Engineer: The target is a four helix bundle protein from Bacteria candidate phyla: MNNCLVKNFYDLEVWKEAHKLILEIYKIIKTFPKEERFGIIEQLRRAGTSITANIAEGFGRYHFKDKIKFYYQSRGSLLEVQNFLLLSKDLGYINTEKYNECEKKIDGIKKLTNGLINSISKQIN

The starting minibinder is: MSLKKRKLMLAAFIQTFEIDLVKLLAFIDIIKKDNGDGNDESDKKVIKDYFEQLKQLFKQIVELIEEIEEAEKEEQ

Co-folded model of the target and the binder:
Amino acid sequence: MNNCLVKNFYDLEVWKEAHKLILEIYKIIKTFPKEERFGIIEQLRRAGTSITANIAEGFGRYHFKDKIKFYYQSRGSLLEVQNFLLLSKDLGYINTEKYNECEKKIDGIKKLTNGLINSISKQIN
Amino acid sequence: MSLKKRKLMLAAFIQTFEIDLVKLLAFIDIIKKDNGDGNDESDKKVIKDYFEQLKQLFKQIVELIEEIEEAEKEEQ
Repeated sequence: MNNCLVKNFYDLEVWKEAHKLILEIYKIIKTFPKEERFGIIEQLRRAGTSITANIAEGFGRYHFKDKIKFYYQSRGSLLEVQNFLLLSKDLGYINTEKYNECEKKIDGIKKLTNGLINSISKQIN
Repeated sequence: MSLKKRKLMLAAFIQTFEIDLVKLLAFIDIIKKDNGDGNDESDKKVIKDYFEQLKQLFKQIVELIEEIEEAEKEEQ
């Protein structure tokens, strides 16, 4: 792997892909009923922004044991986003096609996140 | 909101509560193994924020359960 390309958290492929997902989430929730402002809308905003925030936090930590706890947090937040997007589909707030587009992004981010965690885990041992 | 929709919301909020609880417990487990070598103030804030989030989710879950029970009574 060519490390000269990763100087900041926003150079990480996992961060870039998560950032794209967050931007899509913000577009999606604009169409949701206002009654969800403090329900699903709030949860999607919180969980979505938590994905990239935890990647950035982990990247900024010096020790690998410190880094990995934040990357675990990011992975959990990605699951929360998937959970509420599935709910949004089942409630009819987004159609199946839009959900499938988001799910593809989520699957890609899961793979990248797991790769990052595995790489860090090997450096701890 | 329909009874069906409320039940779907309840299931999703319970799932999110479980995920956040697992995240908190995993964070605490890592801190315990580190034996206090980390940043105690930063770690305390993360833990506190998780408890506030869990408290908020718990409150929403209880409200949904009460709404479902009330709705089921009215359908009888």

Analyst: All structures and binding effects here are predicted by a model, with none measured in a laboratory.

Engineer: The first variant changes binder aspartate 20 to serine and lysine 23 to aspartate. Asp20 pairs with target Arg46 but lies near Glu80, while Lys23 contacts target Gln73, Gly76, Ser77 and Glu80. What happens?

Analyst: The calculation strongly disfavors it and finds no reliable bound arrangement. Reversing the charge at 23 may turn a salt bridge with Glu80 into repulsion, though either swap could contribute.

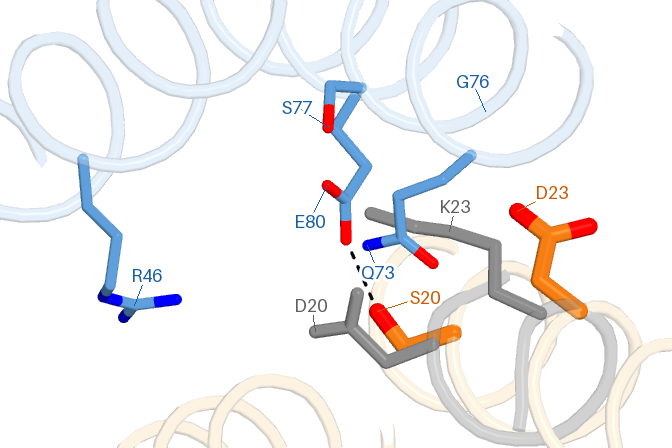
Lysine 23 to aspartate and aspartate 20 to serine, old side chains gray and new orange, with target residues including Arg46 and Glu80 in blue. Only one of the repeated predictions is pictured each time, with dashes for its possible hydrogen bonds; the text follows the consensus of the predictions, so the two can differ.

Engineer: Binder Gln60 hydrogen-bonds to the backbone of target Phe38. What about glutamine 60 to histidine?

Analyst: The calculation is indifferent, so the starting design remains the incumbent. Histidine makes the same backbone bond, which probably explains the tie.

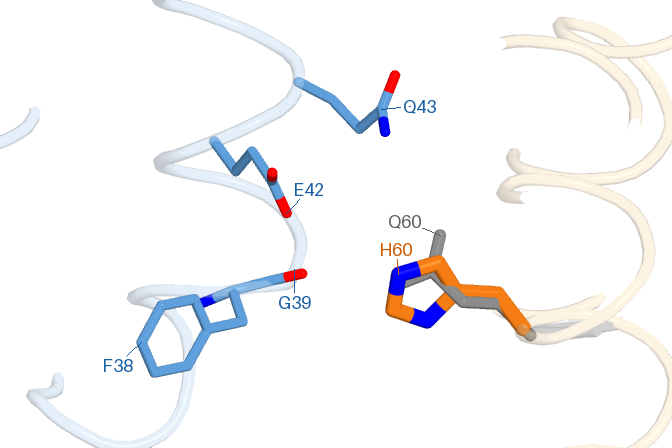
Glutamine 60 to histidine, with target Phe38, Gly39, Glu42 and Gln43.

Engineer: And phenylalanine 13 to leucine with tyrosine 50 to arginine? Binder Phe13 rests against target Gly39, Gln43 and Phe84, and Tyr50 hydrogen-bonds to target Gln73.

Analyst: That pair is heavily disfavored, and the binder cannot be placed with confidence. Leucine may underfill the space the aromatic ring occupies, but the arginine could also be responsible.

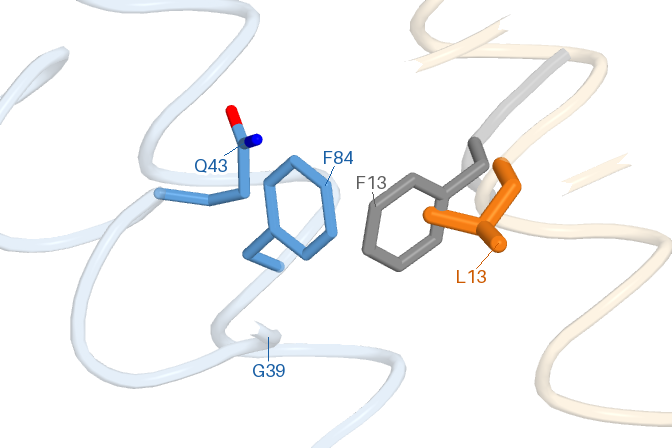
Phenylalanine 13 to leucine, with target Gly39, Gln43 and Phe84.

Engineer: Binder Leu8 lies against target Asp90 and Leu91, and Ser42 hydrogen-bonds to target Arg61. How do leucine 8 to tryptophan and serine 42 to asparagine fare?

Analyst: They are disfavored by the calculation. Trp8 keeps Asp90 but loses Leu91, and Asn42 only grazes target Arg61 and Phe70. Either the lost nonpolar contact or the lost hydrogen bond could account for it.

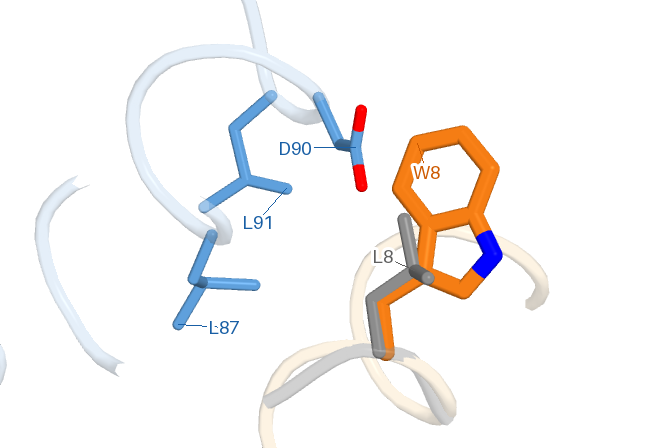
Leucine 8 to tryptophan, with target Leu87, Asp90 and Leu91.

Engineer: What of glutamine 53 to aspartate? The binder's glutamine hydrogen-bonds to target Gln43 and leans on Arg46.

Analyst: The calculation disfavors the swap. Asp53 gains a salt bridge with Arg46, but the Gln43 bond goes, as does binder Ile19's contact with target Gly76. The new ion pair may not repay the cost of taking a carboxylate out of water.

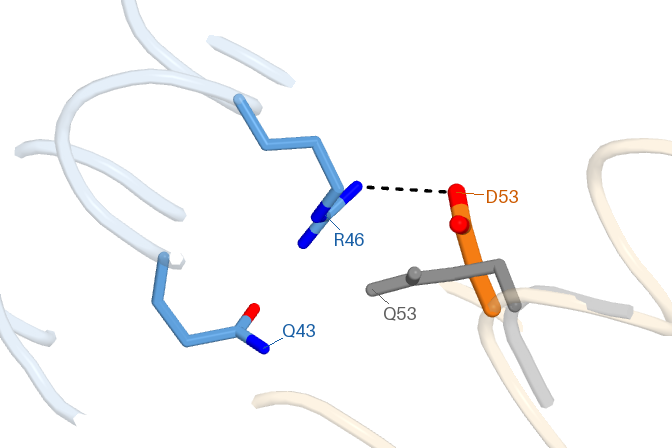
Glutamine 53 to aspartate, with target Gln43 and Arg46.

Engineer: Next come alanine 12 to glutamine and isoleucine 19 to glutamine. Binder Ala12 touches target Leu87 and has a backbone hydrogen bond to Asn83, while Ile19 covers target Gly76, Leu79 and Glu80.

Analyst: This variant is disfavored by a wide margin, with no dependable complex predicted. Glutamine may crowd position 12, be too polar for position 19, or both.

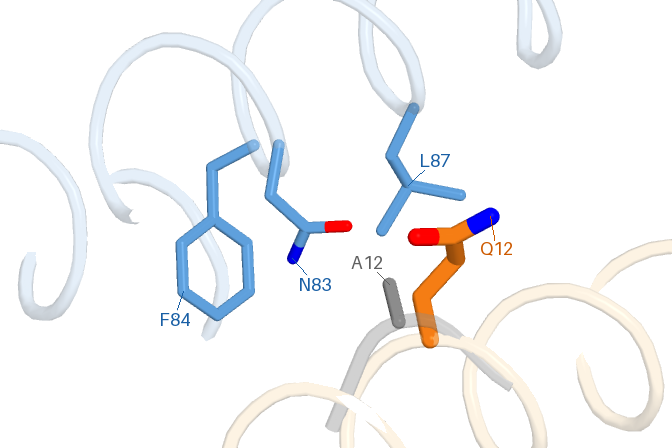
Alanine 12 to glutamine, with target Asn83, Phe84 and Leu87.

Engineer: How about threonine 16 to alanine with aspartate 20 to arginine? Binder Thr16 touches target Glu80 and Phe84 and hydrogen-bonds to Asn83. Asp20 still sits by target Arg46 and Glu80.

Analyst: The calculation strongly favors this variant, and it becomes the incumbent. Ala16 keeps only Phe84, while Arg20 forms a salt bridge with Glu80 and a hydrogen bond to target Gln43. Attracting Glu80 plausibly outweighs the new like charge near Arg46, although the smaller residue at 16 may share the credit.

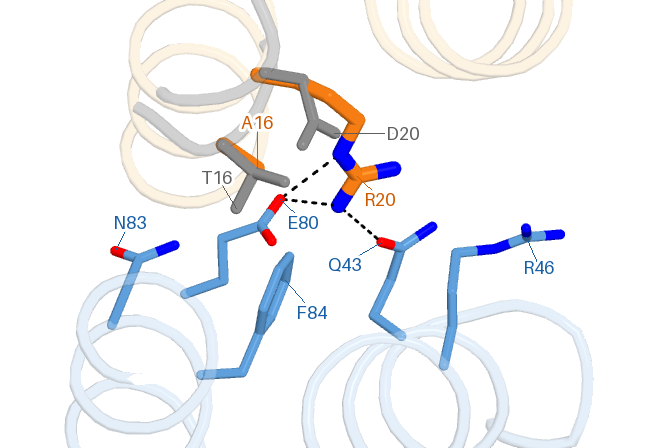
Threonine 16 to alanine and aspartate 20 to arginine, with target Gln43, Arg46, Glu80, Asn83 and Phe84.

Engineer: In this incumbent, binder Gln60 still bonds to the backbone of target Phe38. What does glutamine 60 to histidine do here?

Analyst: It is neither favored nor disfavored, so glutamine stays. This time histidine loses the bond and merely brushes target Gly39, suggesting that the bond matters little.

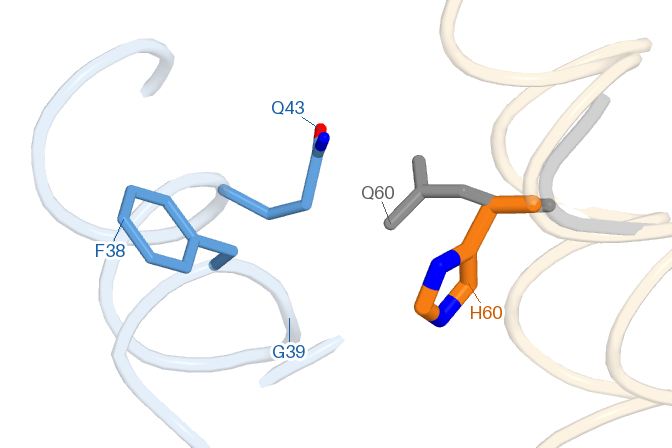
Glutamine 60 to histidine, with target Phe38, Gly39 and Gln43.

Engineer: Binder Asp34 sits near the like charge of target Asp66. What follows from aspartate 34 to phenylalanine?

Analyst: The calculation has no real preference, and the incumbent stands. Phe34 removes the repulsion and settles against target His63 and Lys65, so this spot seems to carry little weight.

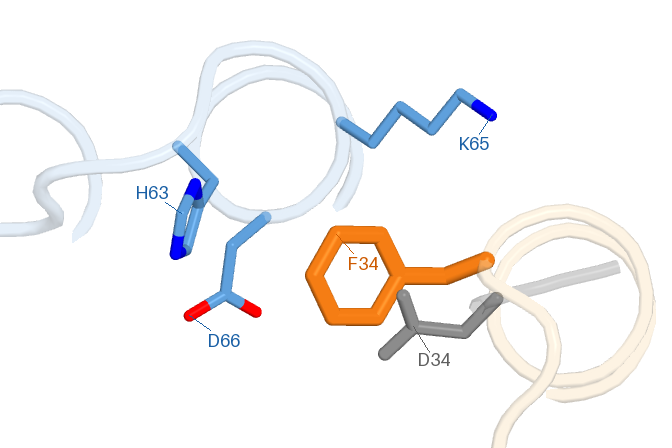
Aspartate 34 to phenylalanine, with target His63, Lys65 and Asp66.

Engineer: And alanine 16 to valine, where the binder's alanine touches target Phe84?

Analyst: Valine is disfavored. It reaches target Glu80 and Asn83 as well as Phe84, but binder Gln15 loses its contact with Asn83. A branched side chain probably crowds a place where the helices come close, despite touching more.

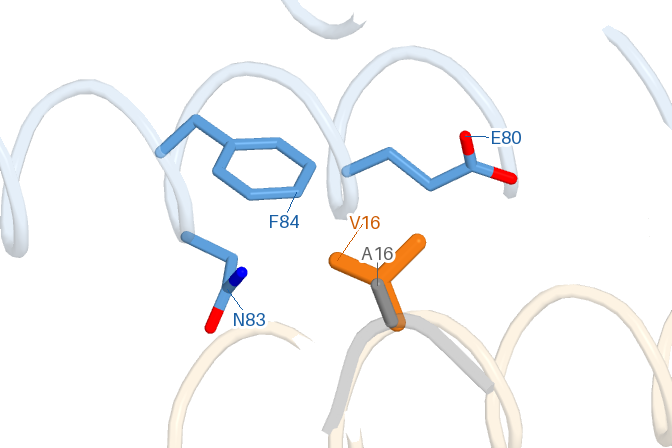
Alanine 16 to valine, with target Glu80, Asn83 and Phe84.

Engineer: Take phenylalanine 13 to methionine with arginine 20 to tyrosine. Binder Phe13 meets target Gly39, Gln43 and Phe84, and Arg20 engages target Gln43 and Glu80.

Analyst: Together they are strongly disfavored, leaving no trustworthy placement. Giving up the ring at 13 or the positive charge at 20 could each be costly, and their effects cannot be separated.

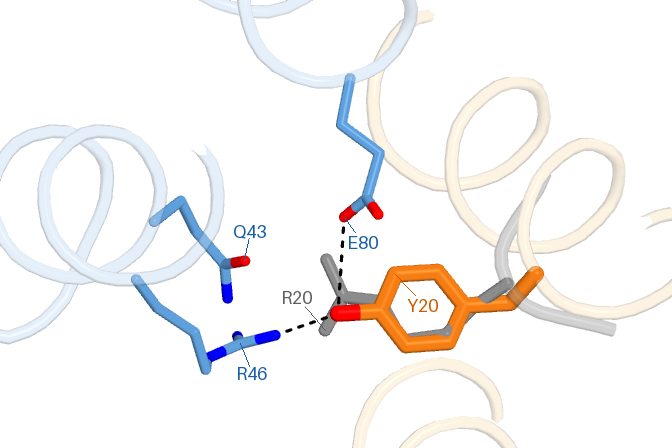
Arginine 20 to tyrosine, with target Gln43, Arg46 and Glu80.

Engineer: What about lysine 23 to arginine and serine 42 to alanine? Binder Lys23 bonds to target Gln73, Ser77 and Glu80, and Ser42 to target Arg61.

Analyst: The calculation disfavors them sharply. Arg23 keeps all of lysine's partners, while Ala42 has no lasting contact. The missing Arg61 bond or arginine's bulk may matter, but the contacts do not explain so large a drop.

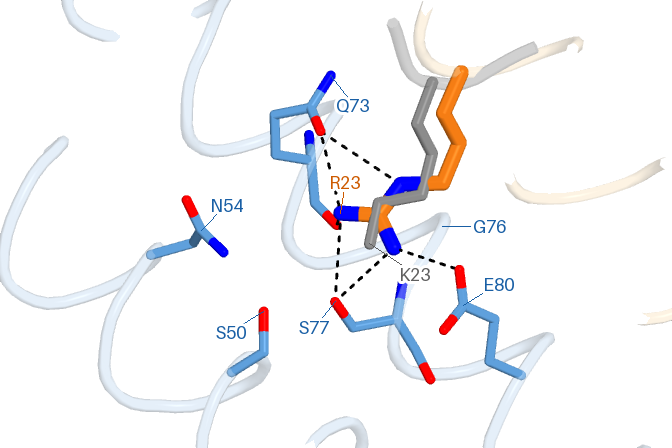
Lysine 23 to arginine, with target residues including Gln73, Gly76, Ser77 and Glu80.

Engineer: Binder Leu57 only skims target Gln43. How does leucine 57 to alanine come out?

Analyst: It comes out disfavored. Ala57 has no steady partner, and elsewhere binder Phe13 loses target Gly39, while binder Lys23 and Phe27 each lose a contact with target Gln73. Leucine may help position the residues that face the target.

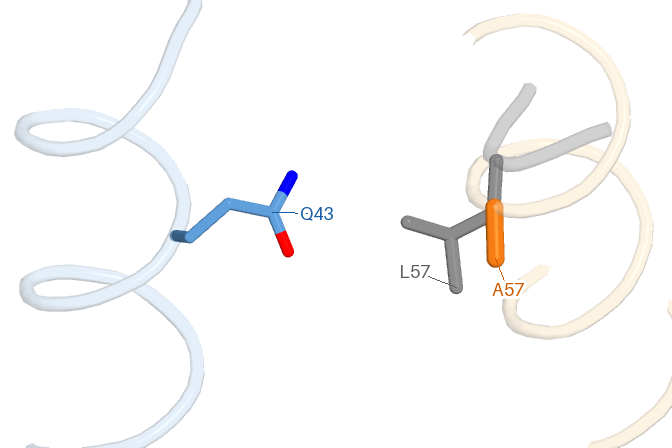
Leucine 57 to alanine, with target Gln43.

Engineer: Now consider lysine 5 to asparagine and lysine 23 to phenylalanine. Binder Lys5 rests on target Leu91, and Lys23 has its polar network with target Gln73, Ser77 and Glu80.

Analyst: The incumbent is favored over this variant. Asn5 still touches Leu91, while Phe23 lies against target Tyr72, Gly76 and Leu79. That packing probably fails to replace lysine's salt bridge and hydrogen bonds, though the swap at 5 may contribute.

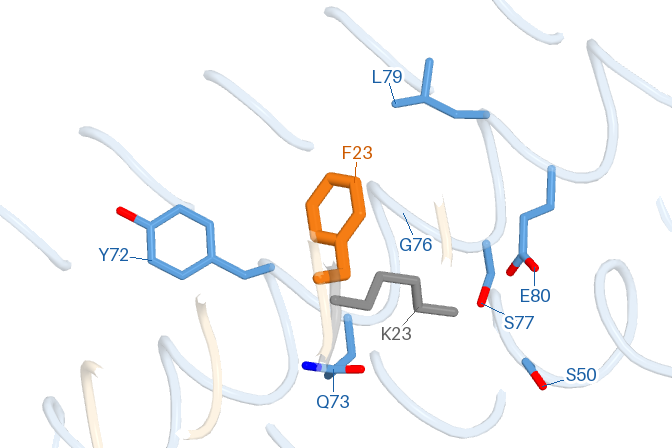
Lysine 23 to phenylalanine, with target residues including Tyr72, Gln73, Ser77, Leu79 and Glu80.

Engineer: Back at binder Leu57, with its light touch on target Gln43, what does leucine 57 to serine give?

Analyst: Another disfavored variant. Serine makes no persistent target contact, and the interface offers little explanation. Since both smaller residues fall short, leucine's nonpolar bulk may support the binder's own helix packing.

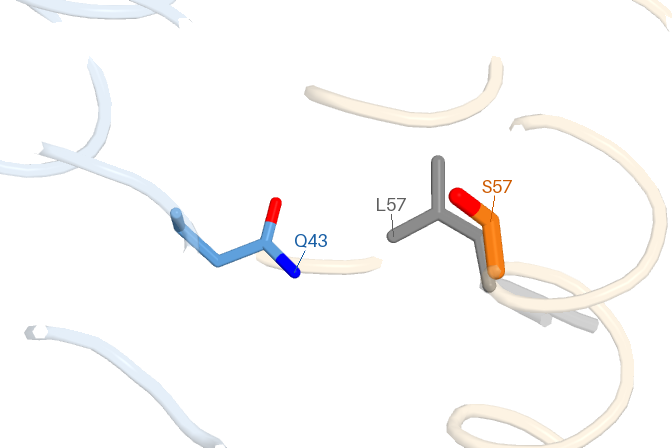
Leucine 57 to serine, with target Gln43.

Engineer: Binder Tyr50 lies against target Gln73 and hydrogen-bonds to it. What about tyrosine 50 to asparagine?

Analyst: The calculation favors it, making this the incumbent. Asn50 hardly reaches Gln73, but new binder-to-target contacts appear: Met9 with Leu91, Asp34 with Lys65, and a hydrogen bond from Gln53 to Arg46. Binder Arg20 loses its bond to target Gln43. The smaller side chain may let the whole binder settle differently.

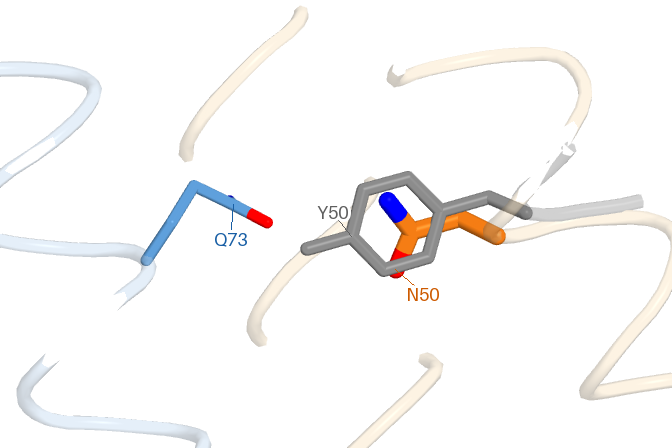
Tyrosine 50 to asparagine, with target Gln73.

Engineer: And methionine 9 to lysine with valine 22 to aspartate? Binder Met9 touches target Leu87 and Leu91, while Val22 has no regular target partner.

Analyst: This pair is favored, and both swaps join the incumbent. Lys9 keeps Leu87 and forms a salt bridge with target Glu36, though binder Asp34 loses its bridge to target Lys65. Asp22 stays off the interface. Lysine plausibly suits the site by offering a nonpolar stem and a charged tip, but its effect is not isolated.

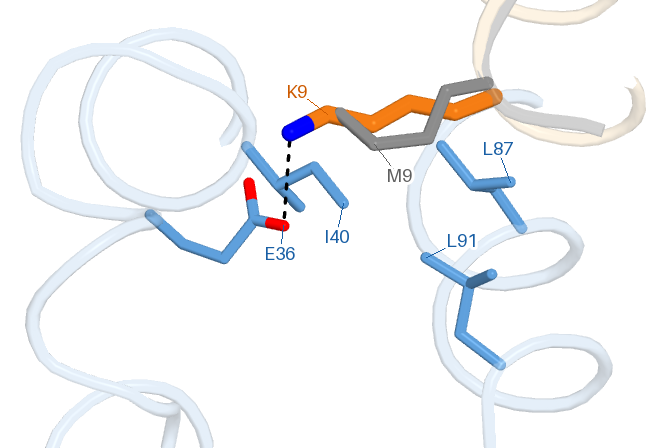
Methionine 9 to lysine, with target Glu36, Ile40, Leu87 and Leu91.

Engineer: Binder Ile19 now sits against target Leu79 and Glu80. How does isoleucine 19 to serine fare?

Analyst: It is strongly disfavored by the calculation. Ser19 holds neither contact, and binder Gln15 loses target Asn83. As a lone swap, it suggests that nonpolar bulk here is important to predicted binding.

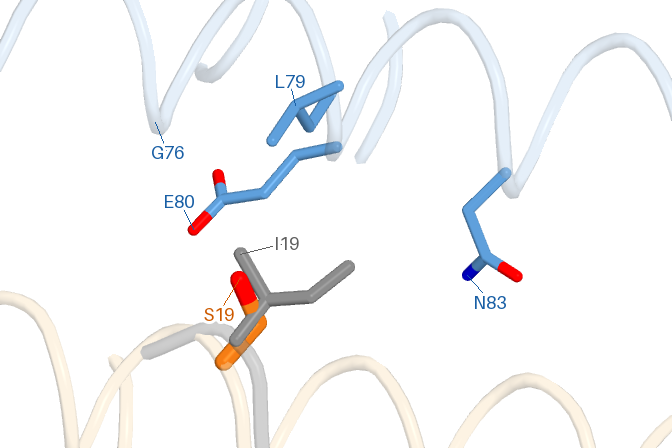
Isoleucine 19 to serine, with target Gly76, Leu79, Glu80 and Asn83.

Engineer: Which design is best overall?

Analyst: The one carrying methionine 9 to lysine, threonine 16 to alanine, aspartate 20 to arginine, valine 22 to aspartate and tyrosine 50 to asparagine. It is strongly favored over the start, and its interface is confidently predicted. Its sequence is: MSLKKRKLKLAAFIQAFEIRLDKLLAFIDIIKKDNGDGNDESDKKVIKDNFEQLKQLFKQIVELIEEIEEAEKEEQ

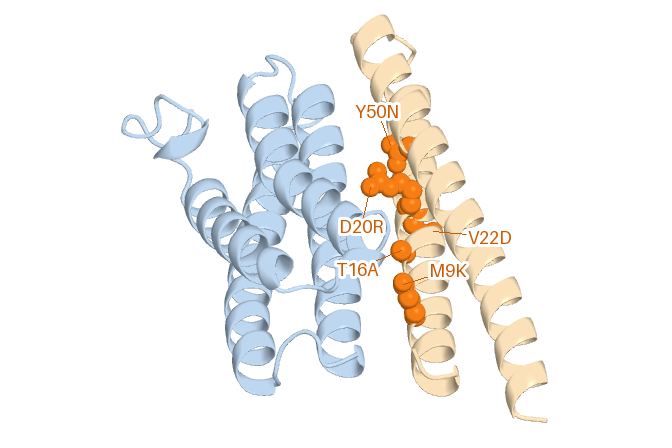
The whole final complex, target pale blue and binder pale orange, with side chains that differ from the start as orange spheres.

Engineer: What does this target want from a binder?

Analyst: The predictions favor an interface carried mainly by the binder's first helix. Single swaps support a small residue at 16, against target Phe84, and a bulky nonpolar one at 19, against target Leu79. Paired swaps point, less firmly, to Arg20 and Lys23 around target Glu80, lysine at 9 near target Glu36, alanine at 12 and an aromatic ring at 13.

On the second helix, they favor asparagine over tyrosine at 50, glutamine over aspartate at 53, leucine at 57 and possibly serine at 42 for target Arg61. Positions 34 and 60 tolerate the swaps tried. The predictions argue against acidic residues facing Glu80, crowding at 16, a small polar residue at 19, and trimming Leu57 just because it scarcely meets the target.